The target is a NUDIX domain-containing protein from Carnobacteriaceae.

Target sequence: MNVILTNMCMIQDTYTKQVLVQNRVKTWTGLAFPGGHVEPFESMHDSVVREVKEETGLDISDVVLCGVKDYVDKKGNLQVVLCYKTSSFSGELVQNEQEGQVSWMNLEHLTLENTPRGFLDMLPLFLSKKTECHYTLNGEHILY

Starting nanobody, numbered sequentially: EVQLVESGGGLVQAGGSLRLSCVASGITLSTNSKAWYRQPPGNERDWVATIVDDVLLYADSVKGRFTVSRDNAKNTLYLQMNSLEPEDTATYYCWDSSFDIWGQGTLVTVSS

This is the structural model for those sequences.
């Protein structure tokens, strides 16, 4: 069984209270937080900083690991999604057409219709006190 | 058999209040996303509110007037609707993300 590490980061502008979202256009389509794969020889922290820079153009700092989502995928791999949050960023947005356009939006405008399946179930990891989201074969999201 | 059953609808005067219930059977209400939707007569379903654990999101049209809550001991999701307006007239549905299932709906009519 392989273990696959990925990440995503909620970046919040403390002045406007908006969050940065990416309109993903491939298989997990809809508005979600930026992120990607952890590569060999980089720390989990450096991976999320690199992915945000690559996908959005922003330099982020003071990132906090706030939770994990875990599940076994269709190929039998253990998927672990490392969830980070920060309000410390600089630079200007640069659009990435391959991964999807990025924009600031109010968190309340994230709906069941405009987000990928399962994304809203992860929100307590970023916004509340829960630190693990386990996704079962039956489609249940269990928060610890 | 997995079911969601809405209740609590009825006729109410503008400015009034109602509390809708959604009782789950065949499943335990979990921390998965749950939502209220409404379908005004002759229109498509509109999103009203979402609850996931302790995170609450509301449509702009209902903020400050509607509140979602749950009672895990009764396996029940609630929608408290205050300061009702004629535009709130609709059939209200609950939804659960676990199995992408819907209830049968409960009609709310708000008279002027």

All structures and binding effects described here were computed, not measured.

## Step 1: position 98

The first mutation was S to R at position 98, in the binder's CDR3, where serine only grazed the target's N138, G139 and E140. Predicted affinity rose sharply, and the mutation was kept. Arginine lay against G139 and E140 and formed a salt bridge with E140, while the binder's N32 gained a hydrogen bond to H141. A long, positive side chain probably reached an acid that serine could not use.

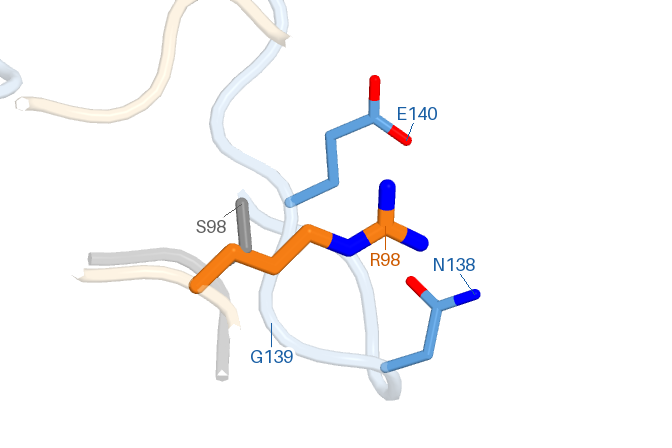
S to R at position 98, with the old side chain gray, the new one orange and the target's N138, G139 and E140 blue. These views use one predicted model apiece and draw its polar contacts as dashes; the text goes by what most predictions agree on, which may be fewer bonds.

## Step 2: positions 32 and 97

Next came N to T at position 32 (CDR1) and S to K at 97 (CDR3). Asparagine had hydrogen-bonded to the target's G139 and H141, while serine brushed R117 and D121. The modelled interaction became much weaker, and both were dropped. Threonine hardly reached H141, and lysine rested against L112. Losing asparagine's hydrogen bonds is a plausible cause, although neither mutation was tested alone.

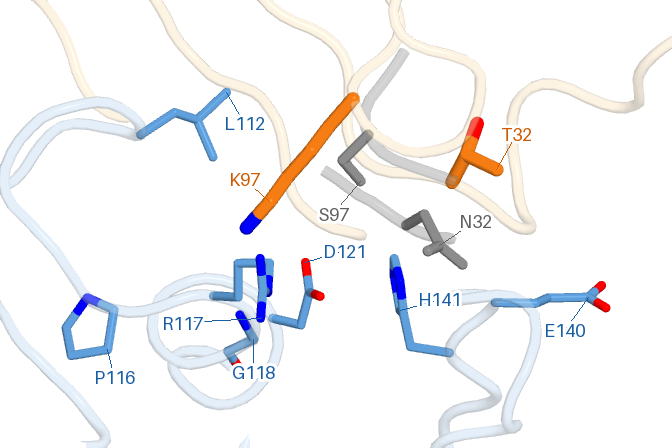
N to T at 32 and S to K at 97, with target residues including L112, R117 and H141.

## Step 3: positions 31, 33 and 56

This step combined T to N at position 31 and S to A at 33, both in CDR1, with L to T at 56 in CDR2. Threonine had touched the target's L143 and bonded to the H141 backbone, serine had bonded to D121, and leucine had no lasting contact.

Predicted binding improved, and all three were carried forward. N31 stayed against L143, A33 kept a backbone hydrogen bond to D121 and met L112, and T56 skimmed E108. With hydrogen bonds lost, the contacts do not readily explain the gain.

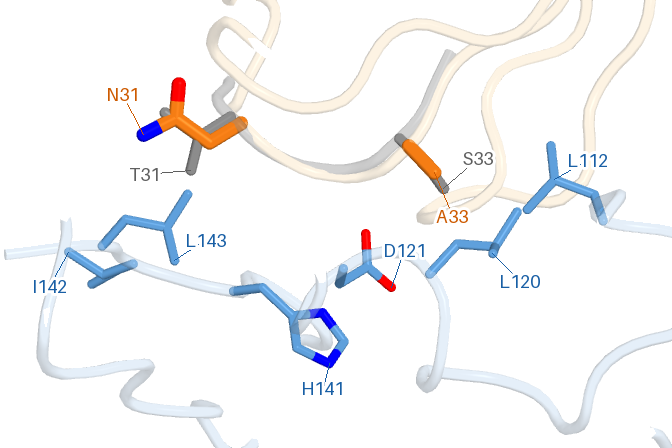
T to N at 31 and S to A at 33, with target residues including L112, D121, H141 and L143.

## Step 4: positions 32, 33 and 52

The mutations were N to G at position 32, A to S at 33 and V to I at 52 (CDR2). Asparagine had bonded to the target's G139 and H141, alanine had contacted L112 and D121, and valine had nestled against L120, D121 and P124. Predicted affinity fell far below that of the best design so far, and the variant was discarded. It could not be placed reliably on the target. Glycine may have cost hydrogen bonds, or isoleucine may have crowded valine's site.

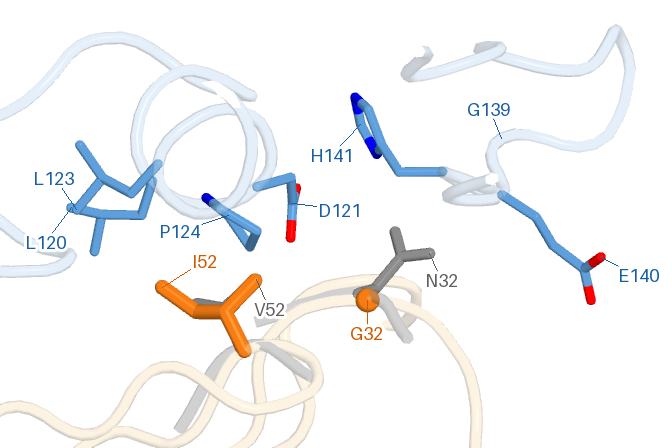
V to I at 52 and N to G at 32, with target residues including L120, P124 and H141.

## Step 5: position 55

A single CDR2 mutation, V to A at position 55, replaced a side chain resting on the target's L123, P124 and L127. Predicted binding was greatly reduced, so valine stayed. No dependable binding arrangement emerged. Alanine is probably too small to cover this hydrophobic patch.

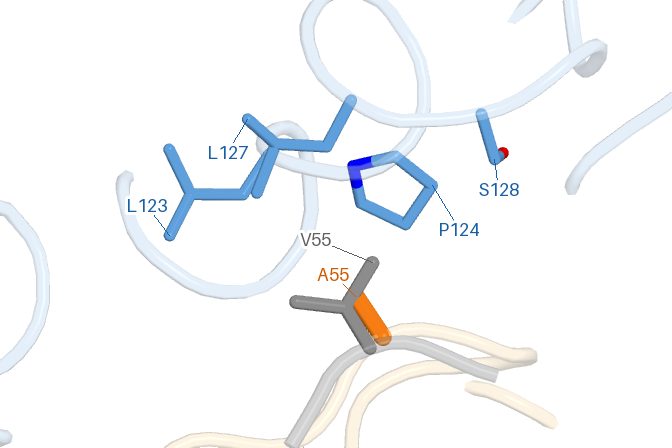
V to A at 55, beside the target's L123, P124 and L127.

## Step 6: positions 32, 57 and 100

Here N to Y at position 32 accompanied L to I at 57 (CDR2) and D to Y at 100 (CDR3). Asparagine had bonded to the target's G139 and H141, leucine had leaned on E108, and aspartate had grazed R117. The modelled interaction weakened greatly, and none was kept. The binder's placement became uncertain. A bulky ring may fit poorly where asparagine met the target's backbone, but the other mutations could also be responsible.

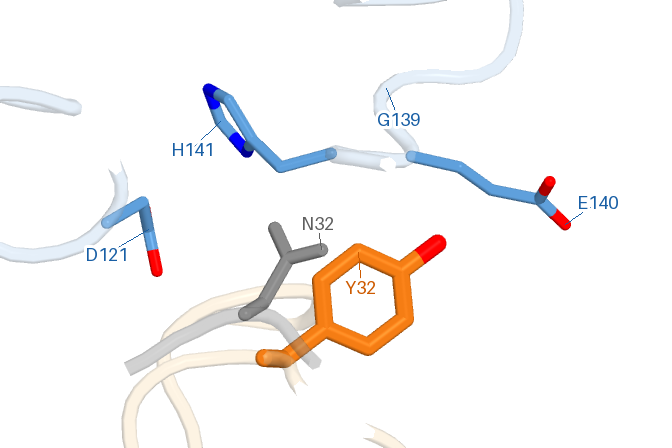
N to Y at 32, near the target's D121, G139, E140 and H141.

## Step 7: positions 97 and 98

CDR3 received S to E at position 97 and R to D at 98. Serine now lay against the target's L112, while arginine bonded to N138 and paired with E140. Predicted affinity rose, and the pair joined the best design so far.

E97 bonded to the G118 backbone, and D98 formed a salt bridge with R117 and hydrogen bonds with H141. These gains apparently outweighed placing both acids near the target's D121 and losing some contacts from the binder's S30 and N32.

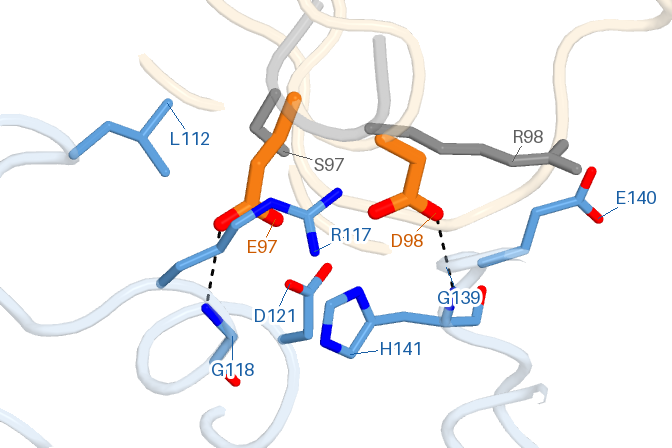
R to D at 98 and S to E at 97, with target residues including R117, G118, D121 and H141.

## Step 8: positions 31, 52 and 97

This variant carried N to Q at position 31, V to R at 52 and E to F at 97. Asparagine had bonded to the target's L143 backbone, valine had sat against L120, D121 and P124, and glutamate had bonded to G118. A steep fall in predicted affinity ruled it out. Its contacts could not be trusted, but a long, charged arginine may be ill suited to valine's largely nonpolar site.

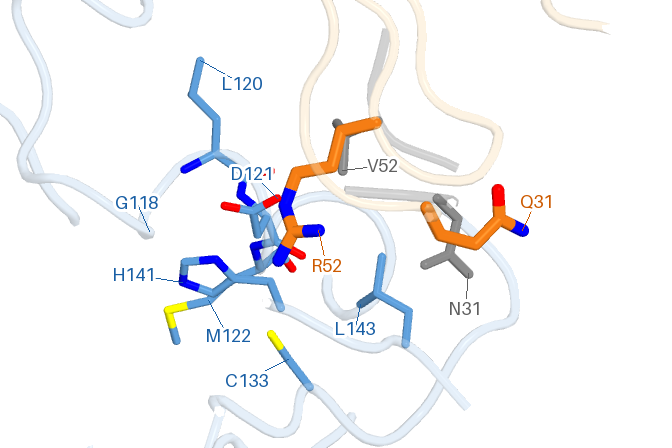
V to R at 52 and N to Q at 31, laid onto the earlier design's pose near the target's L120, D121 and L143.

## Step 9: positions 33, 97 and 98

A to I at position 33 came with E to W at 97 and D to Q at 98. Alanine's backbone had bonded to the target's D121, glutamate to G118, and aspartate to R117 and H141. Predicted binding was much reduced, and the earlier residues stayed. No convincing complex formed. Added bulk and the removal of both acids near R117 are possible reasons.

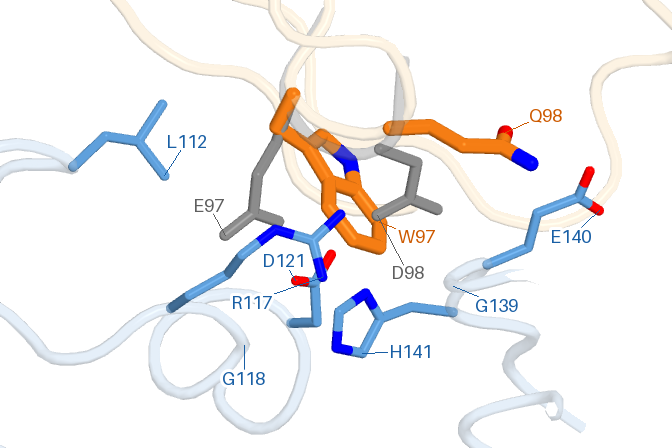
E to W at 97 and D to Q at 98, laid onto the earlier design's pose near the target's R117, G118 and H141.

## Step 10: positions 35 and 53

The next pair was A to V at position 35 (CDR1) and D to E at 53 (CDR2). Alanine had just reached the target's L112, while aspartate touched P124 and formed a salt bridge with K130. The modelled interaction got far weaker, and both were rejected. The binder's position was unresolved. Both mutations enlarge a side chain without changing its charge, so a poorer fit is plausible.

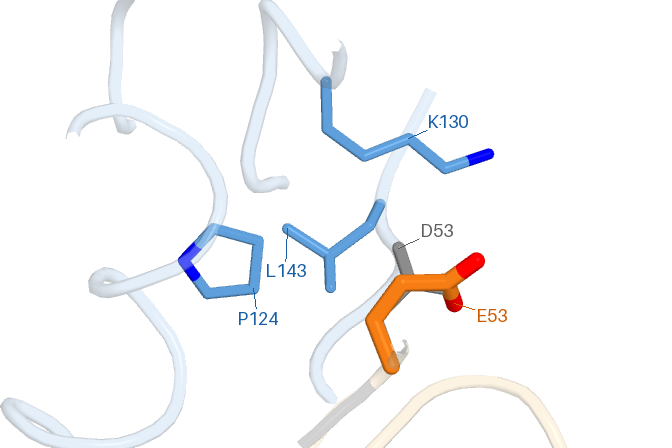
D to E at 53, near the target's P124, K130 and L143.

## Step 11: positions 52, 57 and 98

V to I at position 52 was tried with L to P at 57 and D to G at 98. Valine had contacted the target's L120, D121 and P124, leucine E108, and aspartate R117, E140 and H141. Predicted affinity dropped heavily, and nothing was retained. No reliable structure of the complex was obtained. Glycine cannot form a salt bridge, and proline might distort CDR2.

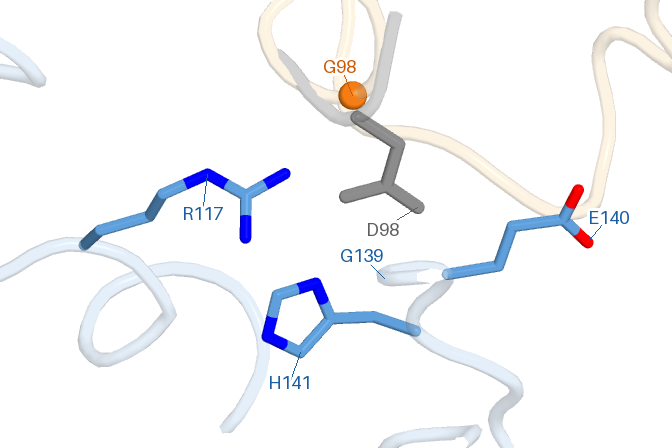
D to G at 98, laid onto the earlier design's pose near the target's R117, E140 and H141.

## Step 12: position 55

V to T at position 55 again altered the residue facing the target's L123, P124 and L127. The modelled interaction was much weaker, so valine remained. The binder found no well-defined seat. Threonine has nearly valine's shape but swaps a methyl for a hydroxyl. Together with the alanine result, this suggests that the patch needs both enough bulk and a nonpolar surface.

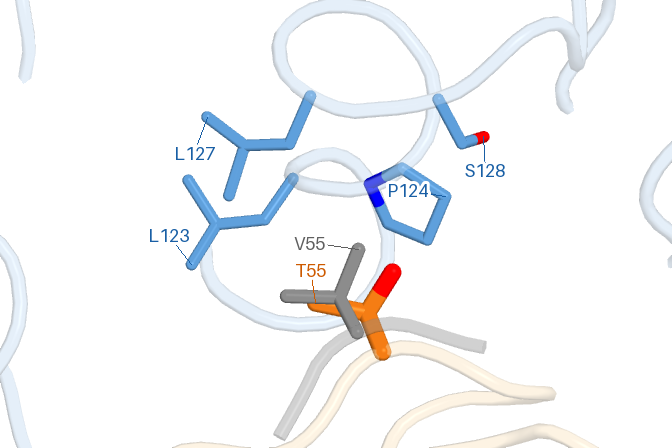
V to T at 55, beside the target's L123, P124 and L127.

## Step 13: positions 57 and 58

In CDR2, L to V at position 57 was paired with Y to I at 58. Leucine had rested on the target's E108, which tyrosine only brushed. Predicted binding was strongly reduced, and both were set aside. The docking was uncertain, and such modest original contacts do not explain so large a loss.

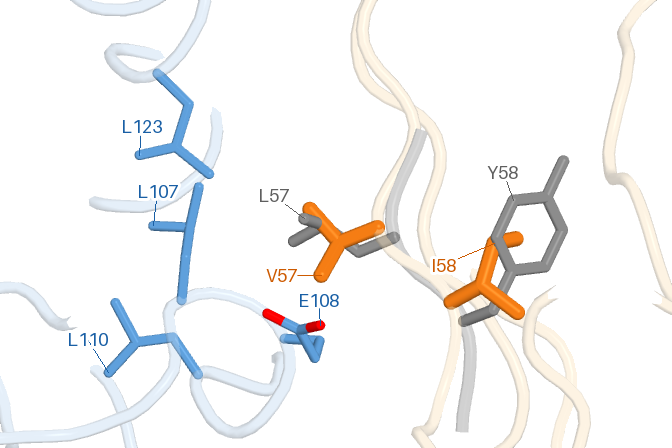
L to V at 57 and Y to I at 58, with the target's L107, E108, L110 and L123.

## Step 14: positions 97, 98 and 100

CDR3 took E to D at position 97, D to R at 98 and D to E at 100. E97 had bonded to the target's G118 and D98 to R117 and H141, while D100 had no persistent partner. The modelled interaction got stronger, and all three were kept.

D97 and E100 both formed salt bridges with R117, although D97 remained close to the negative D121. R98 returned to N138 and E140, and the binder's S30 and N32 recovered their contacts, while D53 and W95 lost some. The gain probably came from engaging the target's R117 and E140 with opposite charges at once.

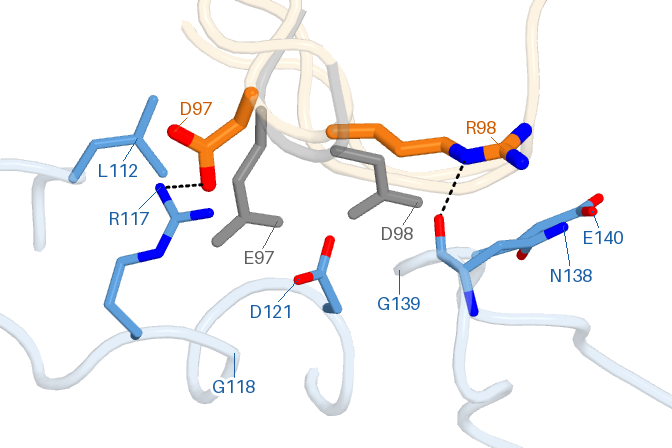
D to R at 98 and E to D at 97, with target residues including R117, D121, N138 and E140.

## Step 15: positions 33 and 100

A to S at position 33 was combined with E to G at 100. Alanine's backbone had bonded to the target's D121, and glutamate had paired with R117. Predicted affinity fell, and neither was adopted.

Serine added a hydrogen bond to D121, but glycine made no lasting contact. The binder's D97 also lost its salt bridge to R117, N31 its bond to L143, and V52 its contact with L120. Releasing R117 may have cost more than serine gained.

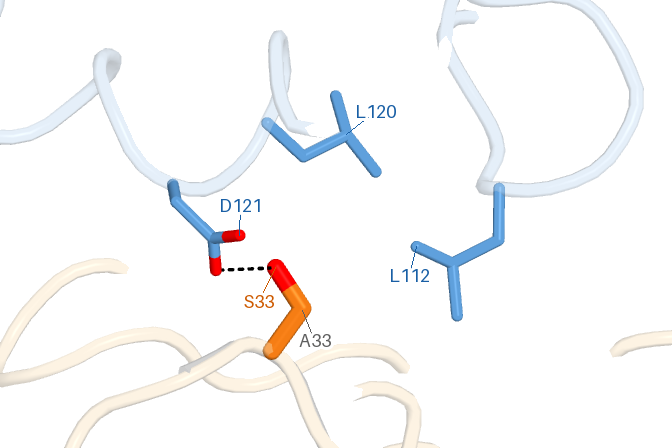
A to S at 33, near the target's L112, L120 and D121.

## Step 16: positions 53, 57 and 97

This step made D to F at position 53, L to E at 57 and D to Y at 97. The aspartates had formed salt bridges with the target's K130 and R117, respectively, and leucine had touched E108. Predicted binding was far poorer, and the variant was dropped. It had no trustworthy orientation. Aromatic rings cannot replace those salt bridges, and glutamate may have repelled E108.

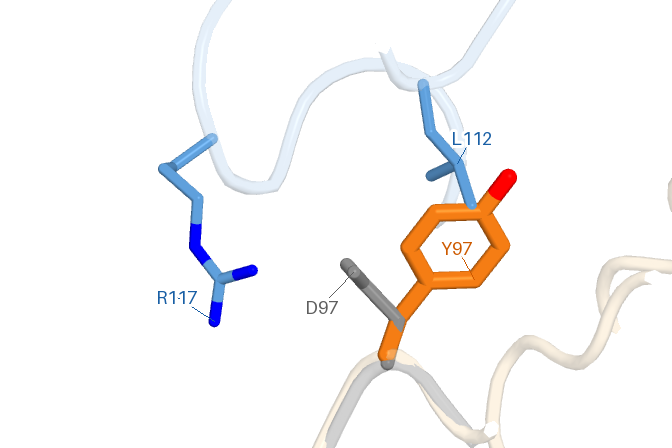
D to Y at 97, laid onto the earlier design's pose near the target's L112 and R117.

## What the target favors

The best design overall came from step 14, with predicted binding far better than at the start and a confidently modelled interface. It differed from the starting nanobody at N31, A33, T56, D97, R98 and E100.

Final sequence: EVQLVESGGGLVQAGGSLRLSCVASGITLSNNAKAWYRQPPGNERDWVATIVDDVTLYADSVKGRFTVSRDNAKNTLYLQMNSLEPEDTATYYCWDDRFEIWGQGTLVTVSS

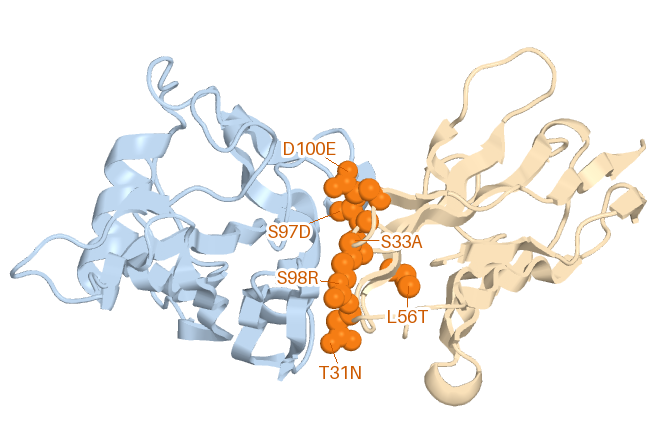
The final complex, with the target pale blue, the binder pale orange and side chains that differ from the start as orange spheres.

The predictions favor a hydrophobic CDR2 core, with V55 covering the target's L123, P124 and L127 and V52 against L120 and P124. Around it, they favor matched charges: the binder's R98 with the target's E140, D97 and E100 with R117, D53 with K130, and framework K63 with E108. In CDR1, they favor asparagines at 31 and 32 bonding to the target's backbone at G139, H141 and L143, and a small residue at 33 beside D121.

The clearest thing to avoid is a smaller or more polar residue at 55. The predictions also disfavored replacing N32, V52, D53 or L57, putting an aromatic ring at 97, and putting glycine at 98 or 100, though these were tested only alongside other mutations.